Student: How can a nanobody grip a patch of helix and loop that mixes water-loving carboxylates with nonpolar side chains and glycines? The target is tRNA(adenine(34)) deaminase from Halobacteria.

Target sequence: MGSRFLPRAVTDETRSGSDDGTDQETHLRRALDLAREAAANGNTPFGSLLVRDGEVIAESENTTRTEEDITAHPELKLARWAARELDDGDAAATTMYTSTEPCPMCAGAIAISGLGRVVYSVDGETASELAPGDDSTLTSDLLERVGEIEVVGPELEAEGKAVHRENWNDEES

Starting nanobody: QVQLVESGGALVQPGGSLRLSCAASGFTSPILIIRWYRQAPGKEREWVAGMRVILGSISYEDSVKGRFTISRDDARNTVYLQMNSLKPEDTAVYYCNVQSSGNYWGQGTQVTVSS

Structure prediction before any mutation:
């Protein structure tokens, strides 16, 4: 229970308590906190959450290294969770907040899940510049092409870049 | 080139039934999700029903469950919304929406439920 390998659904007893409506910055900062947790656990610095009606309903962090699974991105895991746990209408009304622009793999999963909106902090091109040798974060407009999912970002860019810099500079040392 | 054309909207008495059609043409990529939305005067557009084609699942907004049925006829490239036990609250313009290589909308068809 509480496994970081699977998305965590948020219940009344486990909610983060940040439900003051449309506060996009609060949710995005939570995604950045999850990214820092992933890095602290030895993974890469990526985190995401799902919000519907101002309430956080699921959270996830990168577990690609600890699971030895190249697909264990927080966005992919949450898209799979949404496909299983939400009907189409609930998915269409759900926003993903994520620390970095989804890669092409995750963008495809998001589109198939029916999630309606994505907000990200750091775009893929910037993340590639900060993260040596990781081209999987390259910028993609796939989300806007397939399904016309509403995409918002960059947001809180300075804070998002700091998370990347903290992680990648530490790895260089 | 991609076209979605709704039809079947009409004036109907409360308790009546109506079937909406959405004729689809020009799609060259797989259809991922098929949806019906509606918009009443002065209100925001709201989701009514959805079919996730890849997952094979169908879902409905709570107020229409048991009364409305979404379906598809692949041979005719047509999507349907069967509406039974209609109420005045169902009065709206109904829109067909298809998610594929883009997000496509029909022009809408008016449903009026009134005595």
């Amino acid at each position: 229970m509480g496994s970081r390998f699977l998305p965590r659904a948020v219940t009344d007893e486990t909610r983060s308590g940040s439900d003051d409506g449309t506060d996009q910055e609060t949710h995005l900062r939570r995604a950045l906190d999850l990214a820092r947790e992933a890095a602290a656990n030895g993974n890469t610095p990526f985190g995401s959450l799902l919000v519907r009606d101002g309430e956080v309903i699921a959270e996830s962090e990168n577990t690609t290294r600890t699971e030895e699974d190249i697909t264990a991105h927080p966005e992919l895991k949450l898209a799979r969770w949404a496909a299983r746990e939400l009907d189409d209408g609930d998915a269409a009304a759900t926003t993903m907040y994520t620390s970095t622009e989804p890669c092409p793999m995750c963008a495809g999963a998001i589109a198939i899940s029916g999630l309606g909106r994505v907000v990200y902090s750091v775009d893929g091109e910037t993340a590639s510049e900060l993260a040596p040798g990781d081209d999987s974060t390259l910028t993609s407009d796939l989300l806007e092409r397939v399904g016309e999912i509403e995409v918002v970002g960059p947001e809180l860019e300075a804070e998002g870049k700091a998370v990347h810099r903290e992680n990648w500079n530490d790895e260089e040392s | 080139q991609v076209q979605l054309v709704e039809s079947g909207g009409a004036l109907v008495q409360p308790g009546g039934s109506l079937r909406l059609s959405c004729a689809a043409s020009g799609f060259t990529s797989p259809i991922l999700i098929i949806r019906w939305y509606r918009q009443a005067p002065g209100k925001e557009r709201e989701w009514v029903a959805g079919m996730r084609v890849i997952l094979g699942s169908i879902s409905y907004e709570d107020s229409v469950k048991g009364r409305f049925t979404i379906s598809r006829d692949d041979a005719r490239n047509t999507v349907y919304l069967q509406m039974n036990s209609l109420k005045p609250e169902d009065t709206a313009v109904y829109y067909c929406n298809v998610q594929s290589s883009g997000n496509y909308w029909g022009q809408g068809t008016q449903v009026t439920v009134s005595s």

Tutor: Any polar group it buries needs a partner to replace the lost water. Every structure and effect on binding here is computed, not measured. Numbering runs sequentially along each chain, without an antibody scheme.

Student: Round one makes L55W in the binder's CDR2. What happens?

Tutor: It is inferior by the score. Neither the start nor the variant settles into a reliable pose, so contacts cannot say why. The start remains the parent sequence.

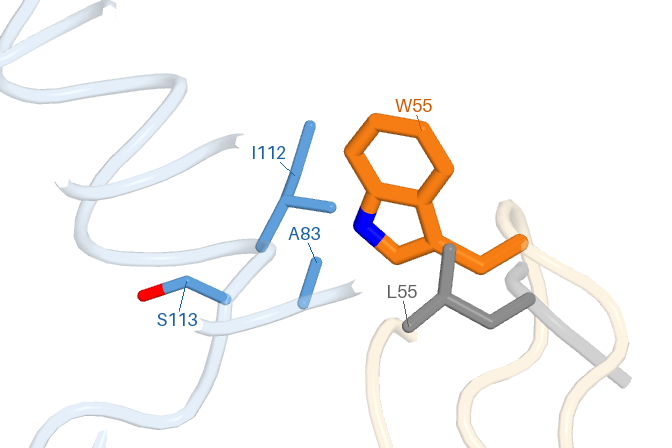
L55W near target Ala83, Ile112 and Ser113, with the old side chain gray, the new one orange and target residues blue. Here and below, any dashes link polar atoms that lie close in one sampled model; a bond that most other predictions lack is treated as absent in the text.

Student: What about I33M, in CDR1?

Tutor: That is also inferior and is dropped. Methionine is more flexible than isoleucine, but the placement stays too uncertain to interpret.

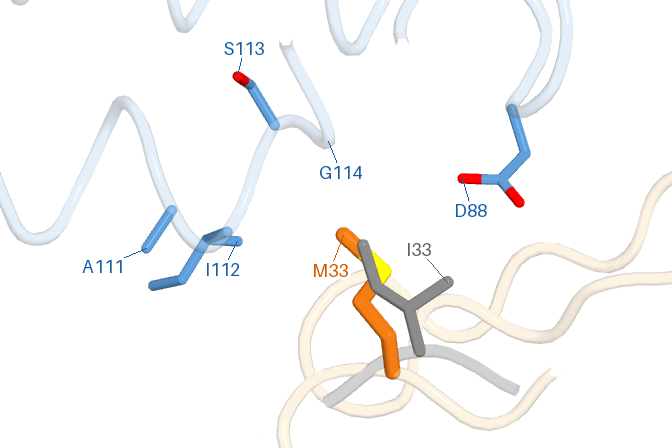
I33M near target Asp88, Ala111, Ile112, Ser113 and Gly114.

Student: And L32G, next door?

Tutor: By the score, removing that side chain is inferior. Again there is no trustworthy pose to explain it, and the leucine stays.

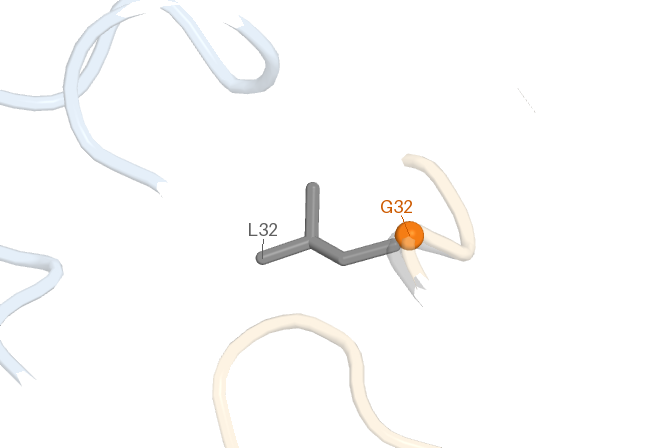
L32G, with the old binder laid onto the new pose and no target residue close enough to draw.

Student: How does I33V+Q99R fare?

Tutor: The pair is superior and gives the new parent sequence. A credible pose appears, with the binder's Arg99, in CDR3, hydrogen bonding to the backbone of target Ala111 and Leu115 and resting against Ala111, Gly114, Val146 and Ile149. Arginine plausibly suits this spot by combining a long hydrocarbon stem with a tip rich in hydrogen bond donors. The binder's Val33 only grazes the target, though this round cannot divide the credit.

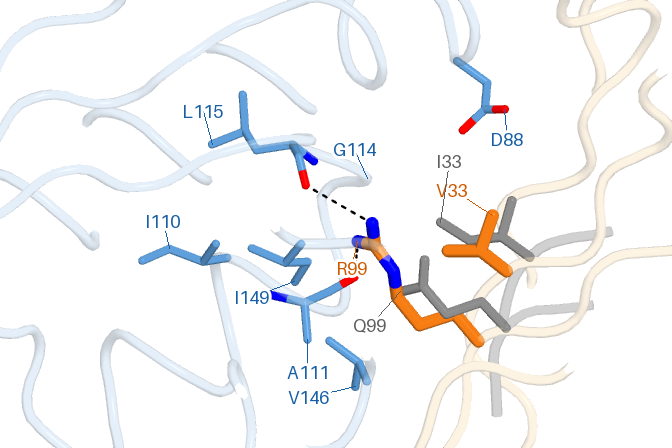
I33V+Q99R among target Asp88, Ile110, Ala111, Gly114, Leu115, Val146 and Ile149.

Student: What does N97R do in CDR3?

Tutor: It comes out superior and is kept. Asn97 scarcely reaches target Glu148, whereas arginine lies against it, probably helped by their opposite charges. Elsewhere in the binder, Arg35 gains contact with target Ala92 and Glu148, and Arg99 bonds to Glu148's backbone, while Asn103 stops leaning on that glutamate.

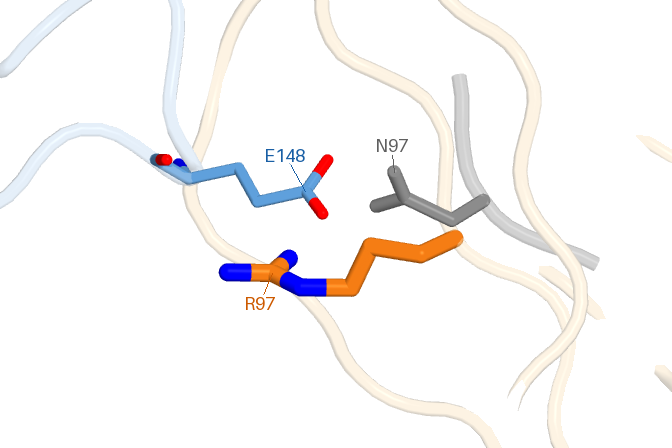
N97R beside target Glu148.

Student: And N103S, further along that loop?

Tutor: The score rates it superior, so it joins the parent sequence. Locally it looks like a loss: Asn103 hydrogen bonds to the backbone of target Glu148, while serine just brushes Gly147 and Glu148. The binder's Arg99 loses its bond to that backbone too. However, the binder's Arg52 gains a salt bridge with target Asp88, so the benefit may come from a shift across the interface.

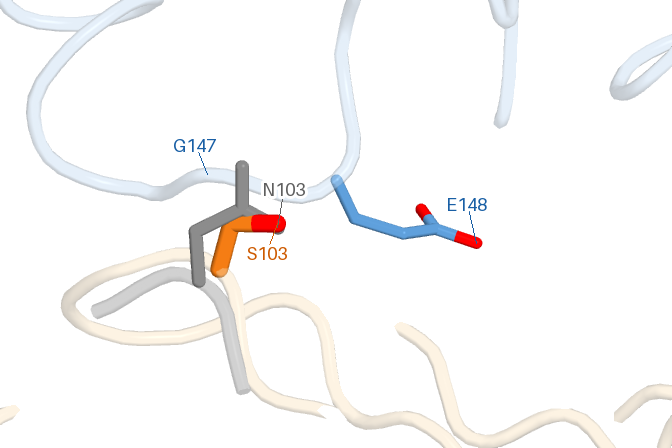
N103S beside target Gly147 and Glu148.

Student: What if R99Q restores the original glutamine?

Tutor: That is far inferior, so arginine stays. In the parent sequence, Arg99 has its two backbone bonds and a salt bridge with target Glu148. The shorter, neutral glutamine merely rests on Val146 and Glu148. The binder also loses Arg52's bridge to Asp88 and Ser100's backbone bond to Val146. This isolates Arg99 and suggests that it anchors the wider pose.

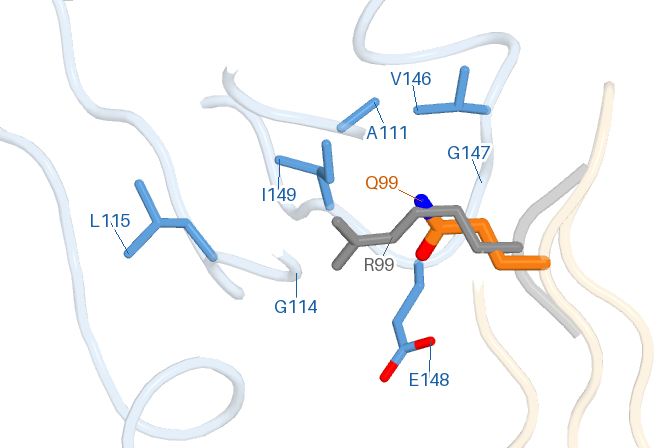
R99Q among target Ala111, Gly114, Leu115 and Val146 through Ile149.

Student: How about S59H+G102W, in CDR2 and CDR3?

Tutor: Together they are far inferior and are discarded. Like the binder's Ser59, histidine touches target Asp87 and bonds to Asp88's backbone, and it adds packing against Asp88. The binder's Gly102 makes a backbone-to-backbone hydrogen bond with target Arg145, which tryptophan loses, only skimming Arg145 through Gly147. Bulk there may prevent a close approach, but neither edit is tested alone.

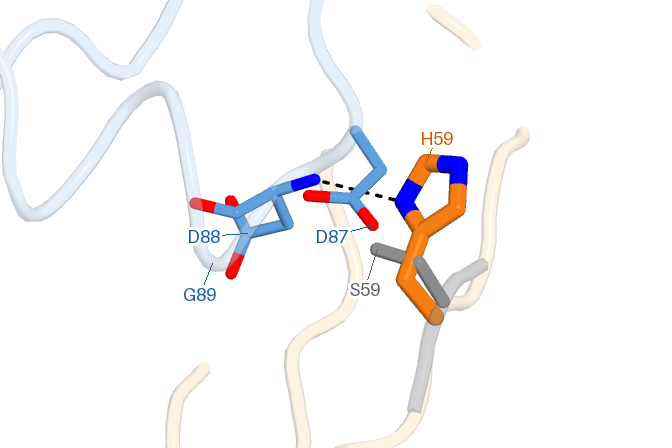
S59H, one edit of the pair, beside target Asp87, Asp88 and Gly89.

Student: And S59T+R99K?

Tutor: Far inferior by the score, leaving the parent sequence unchanged. Both edits look conservative, yet the pose becomes unreliable. Lysine keeps the charge but lacks arginine's flat tip, which can bond to several target groups at once. Threonine's added branch could equally disturb the fit at target Asp87 and Asp88, so the cause is unresolved.

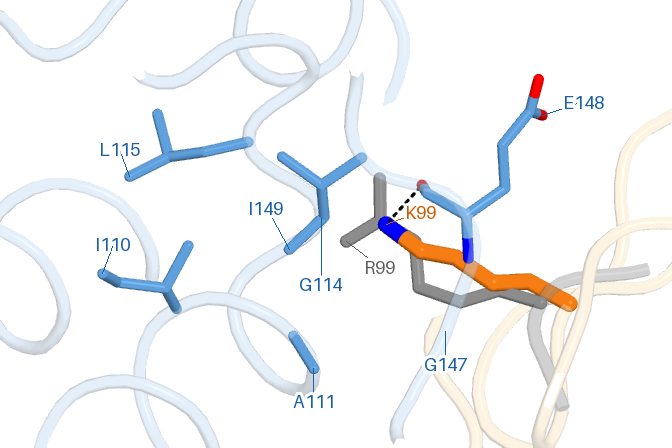
R99K, one edit of the pair, near target Ile110, Ala111, Gly114, Leu115 and Gly147 through Ile149.

Student: What does S59Y give alone?

Tutor: An inferior design, so serine remains. Tyrosine lies against target Asp87 and Asp88 but gives up serine's backbone bond. The binder's Arg52 also loses its bridge to Asp88, and Leu55 leaves target Ala83. The large ring seems to displace its CDR2 neighbors.

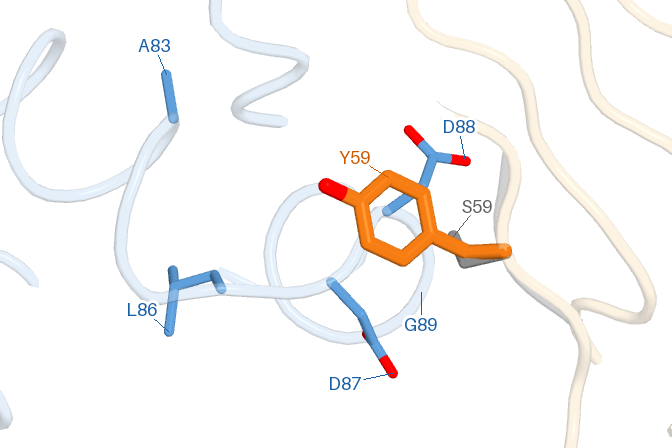
S59Y near target Ala83 and Leu86 through Gly89.

Student: What about R35Y, in CDR1?

Tutor: The score finds it far inferior, and it is set aside. The binder's Arg35 forms salt bridges with both target Asp88 and Glu148, bonds to Gly114's backbone and touches Ala92. With tyrosine, no dependable pose remains, presumably because a neutral ring cannot balance two carboxylates.

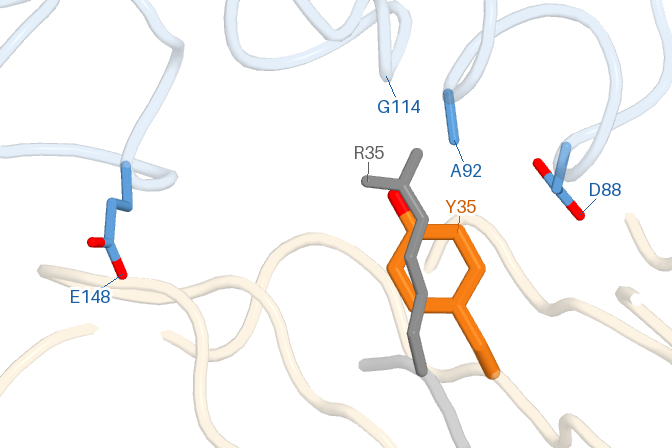
R35Y among target Asp88, Ala92, Gly114 and Glu148.

Student: And V33H, in the same loop?

Tutor: It is far inferior, so valine is retained. Val33 sits lightly by target Asp88, Ala111 and Gly114, while the histidine variant cannot be placed with confidence. Such faint contacts do not explain the loss, though there may be little room for a larger residue.

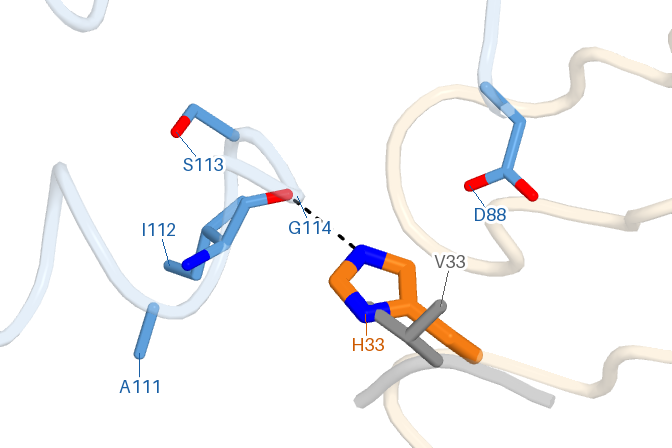
V33H near target Asp88 and Ala111 through Gly114.

Student: How does R52L do in CDR2?

Tutor: Leucine is far inferior and is not adopted. The binder's Arg52 bridges to target Asp88 and hydrogen bonds to the backbone of Leu86 and Ser113. A hydrocarbon side chain can do neither, which likely explains why the pose turns uncertain.

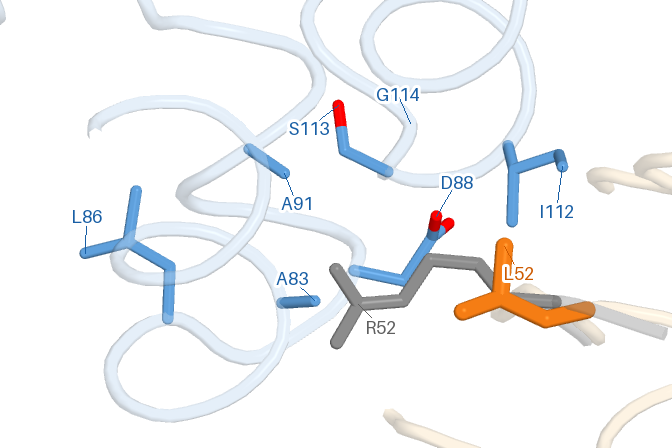
R52L laid onto the earlier design's pose, near target Ala83, Leu86, Asp88, Ala91 and Ile112 through Gly114.

Student: And R52N, a polar replacement?

Tutor: That too is far inferior, with no convincing pose, so Arg52 stays. Asparagine can donate hydrogen bonds but is short and uncharged. Both replacements suggest that this spot needs arginine's reach, its charge, or both.

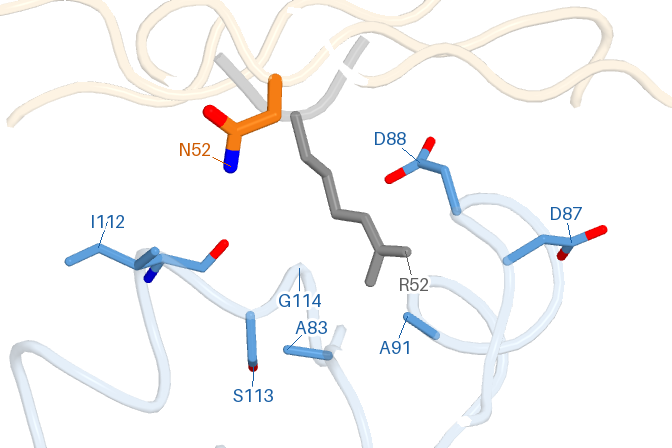
R52N laid onto the earlier design's pose, near target Ala83, Asp87, Asp88, Ala91 and Ile112 through Gly114.

Student: What happens with S59N?

Tutor: It is superior by the score and is carried forward. Asparagine preserves serine's contact with target Asp87 and its bond to Asp88's backbone, while adding packing against Asp88. A modest extension apparently fills space without sacrificing the bond that tyrosine loses.

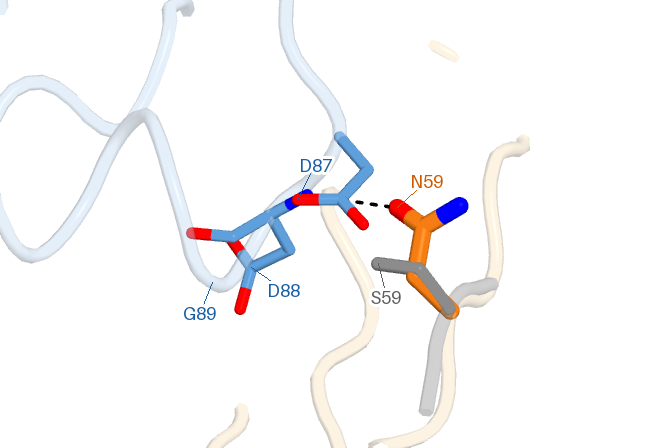
S59N beside target Asp87, Asp88 and Gly89.

Student: Which design is best overall?

Tutor: The one carrying I33V+S59N+N97R+Q99R+N103S. It is far superior to the start by the score, and its interface is confidently predicted.

Final sequence: QVQLVESGGALVQPGGSLRLSCAASGFTSPILVIRWYRQAPGKEREWVAGMRVILGSINYEDSVKGRFTISRDDARNTVYLQMNSLKPEDTAVYYCRVRSSGSYWGQGTQVTVSS

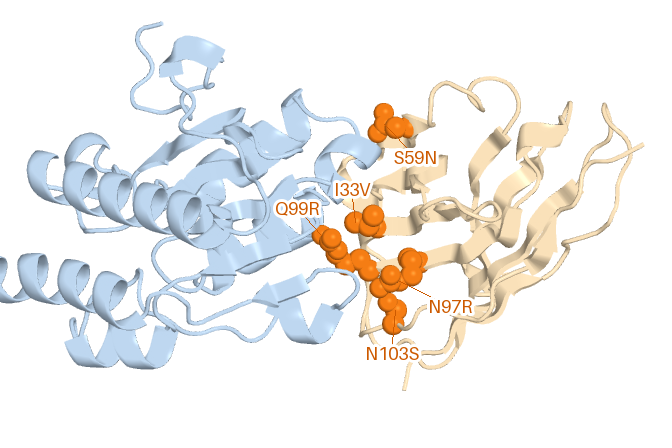
The final complex, with the target pale blue, the binder pale orange and side chains that differ from the start as orange spheres.

Student: So what does this target want from a binder?

Tutor: The predictions favor arginines that pair with target Asp88 and Glu148 while also bonding to exposed backbone. The binder's Arg35 spans both carboxylates, Arg52 takes Asp88, and Arg99 takes Glu148, with Arg97 packing alongside.

Around that core, they favor a compact polar residue at binder position 59 and small residues at 33 and 103, although valine's benefit is never isolated. In the final model, the binder's Ser100, Ser101 and Gly102 bond backbone to backbone with target Val146, and Gly102 also with Arg145. Framework Trp47 hydrogen bonds to target Asp88, while the binder's Leu32, Ile54 and Leu55 cover target Ala111, Ile112 and Ala83, respectively.

The predictions argue against neutral replacements at binder positions 35, 52 and 99, and against rings at 33, 59 and possibly 102. The most promising side chains reach a charge or a backbone partner without crowding their neighbors.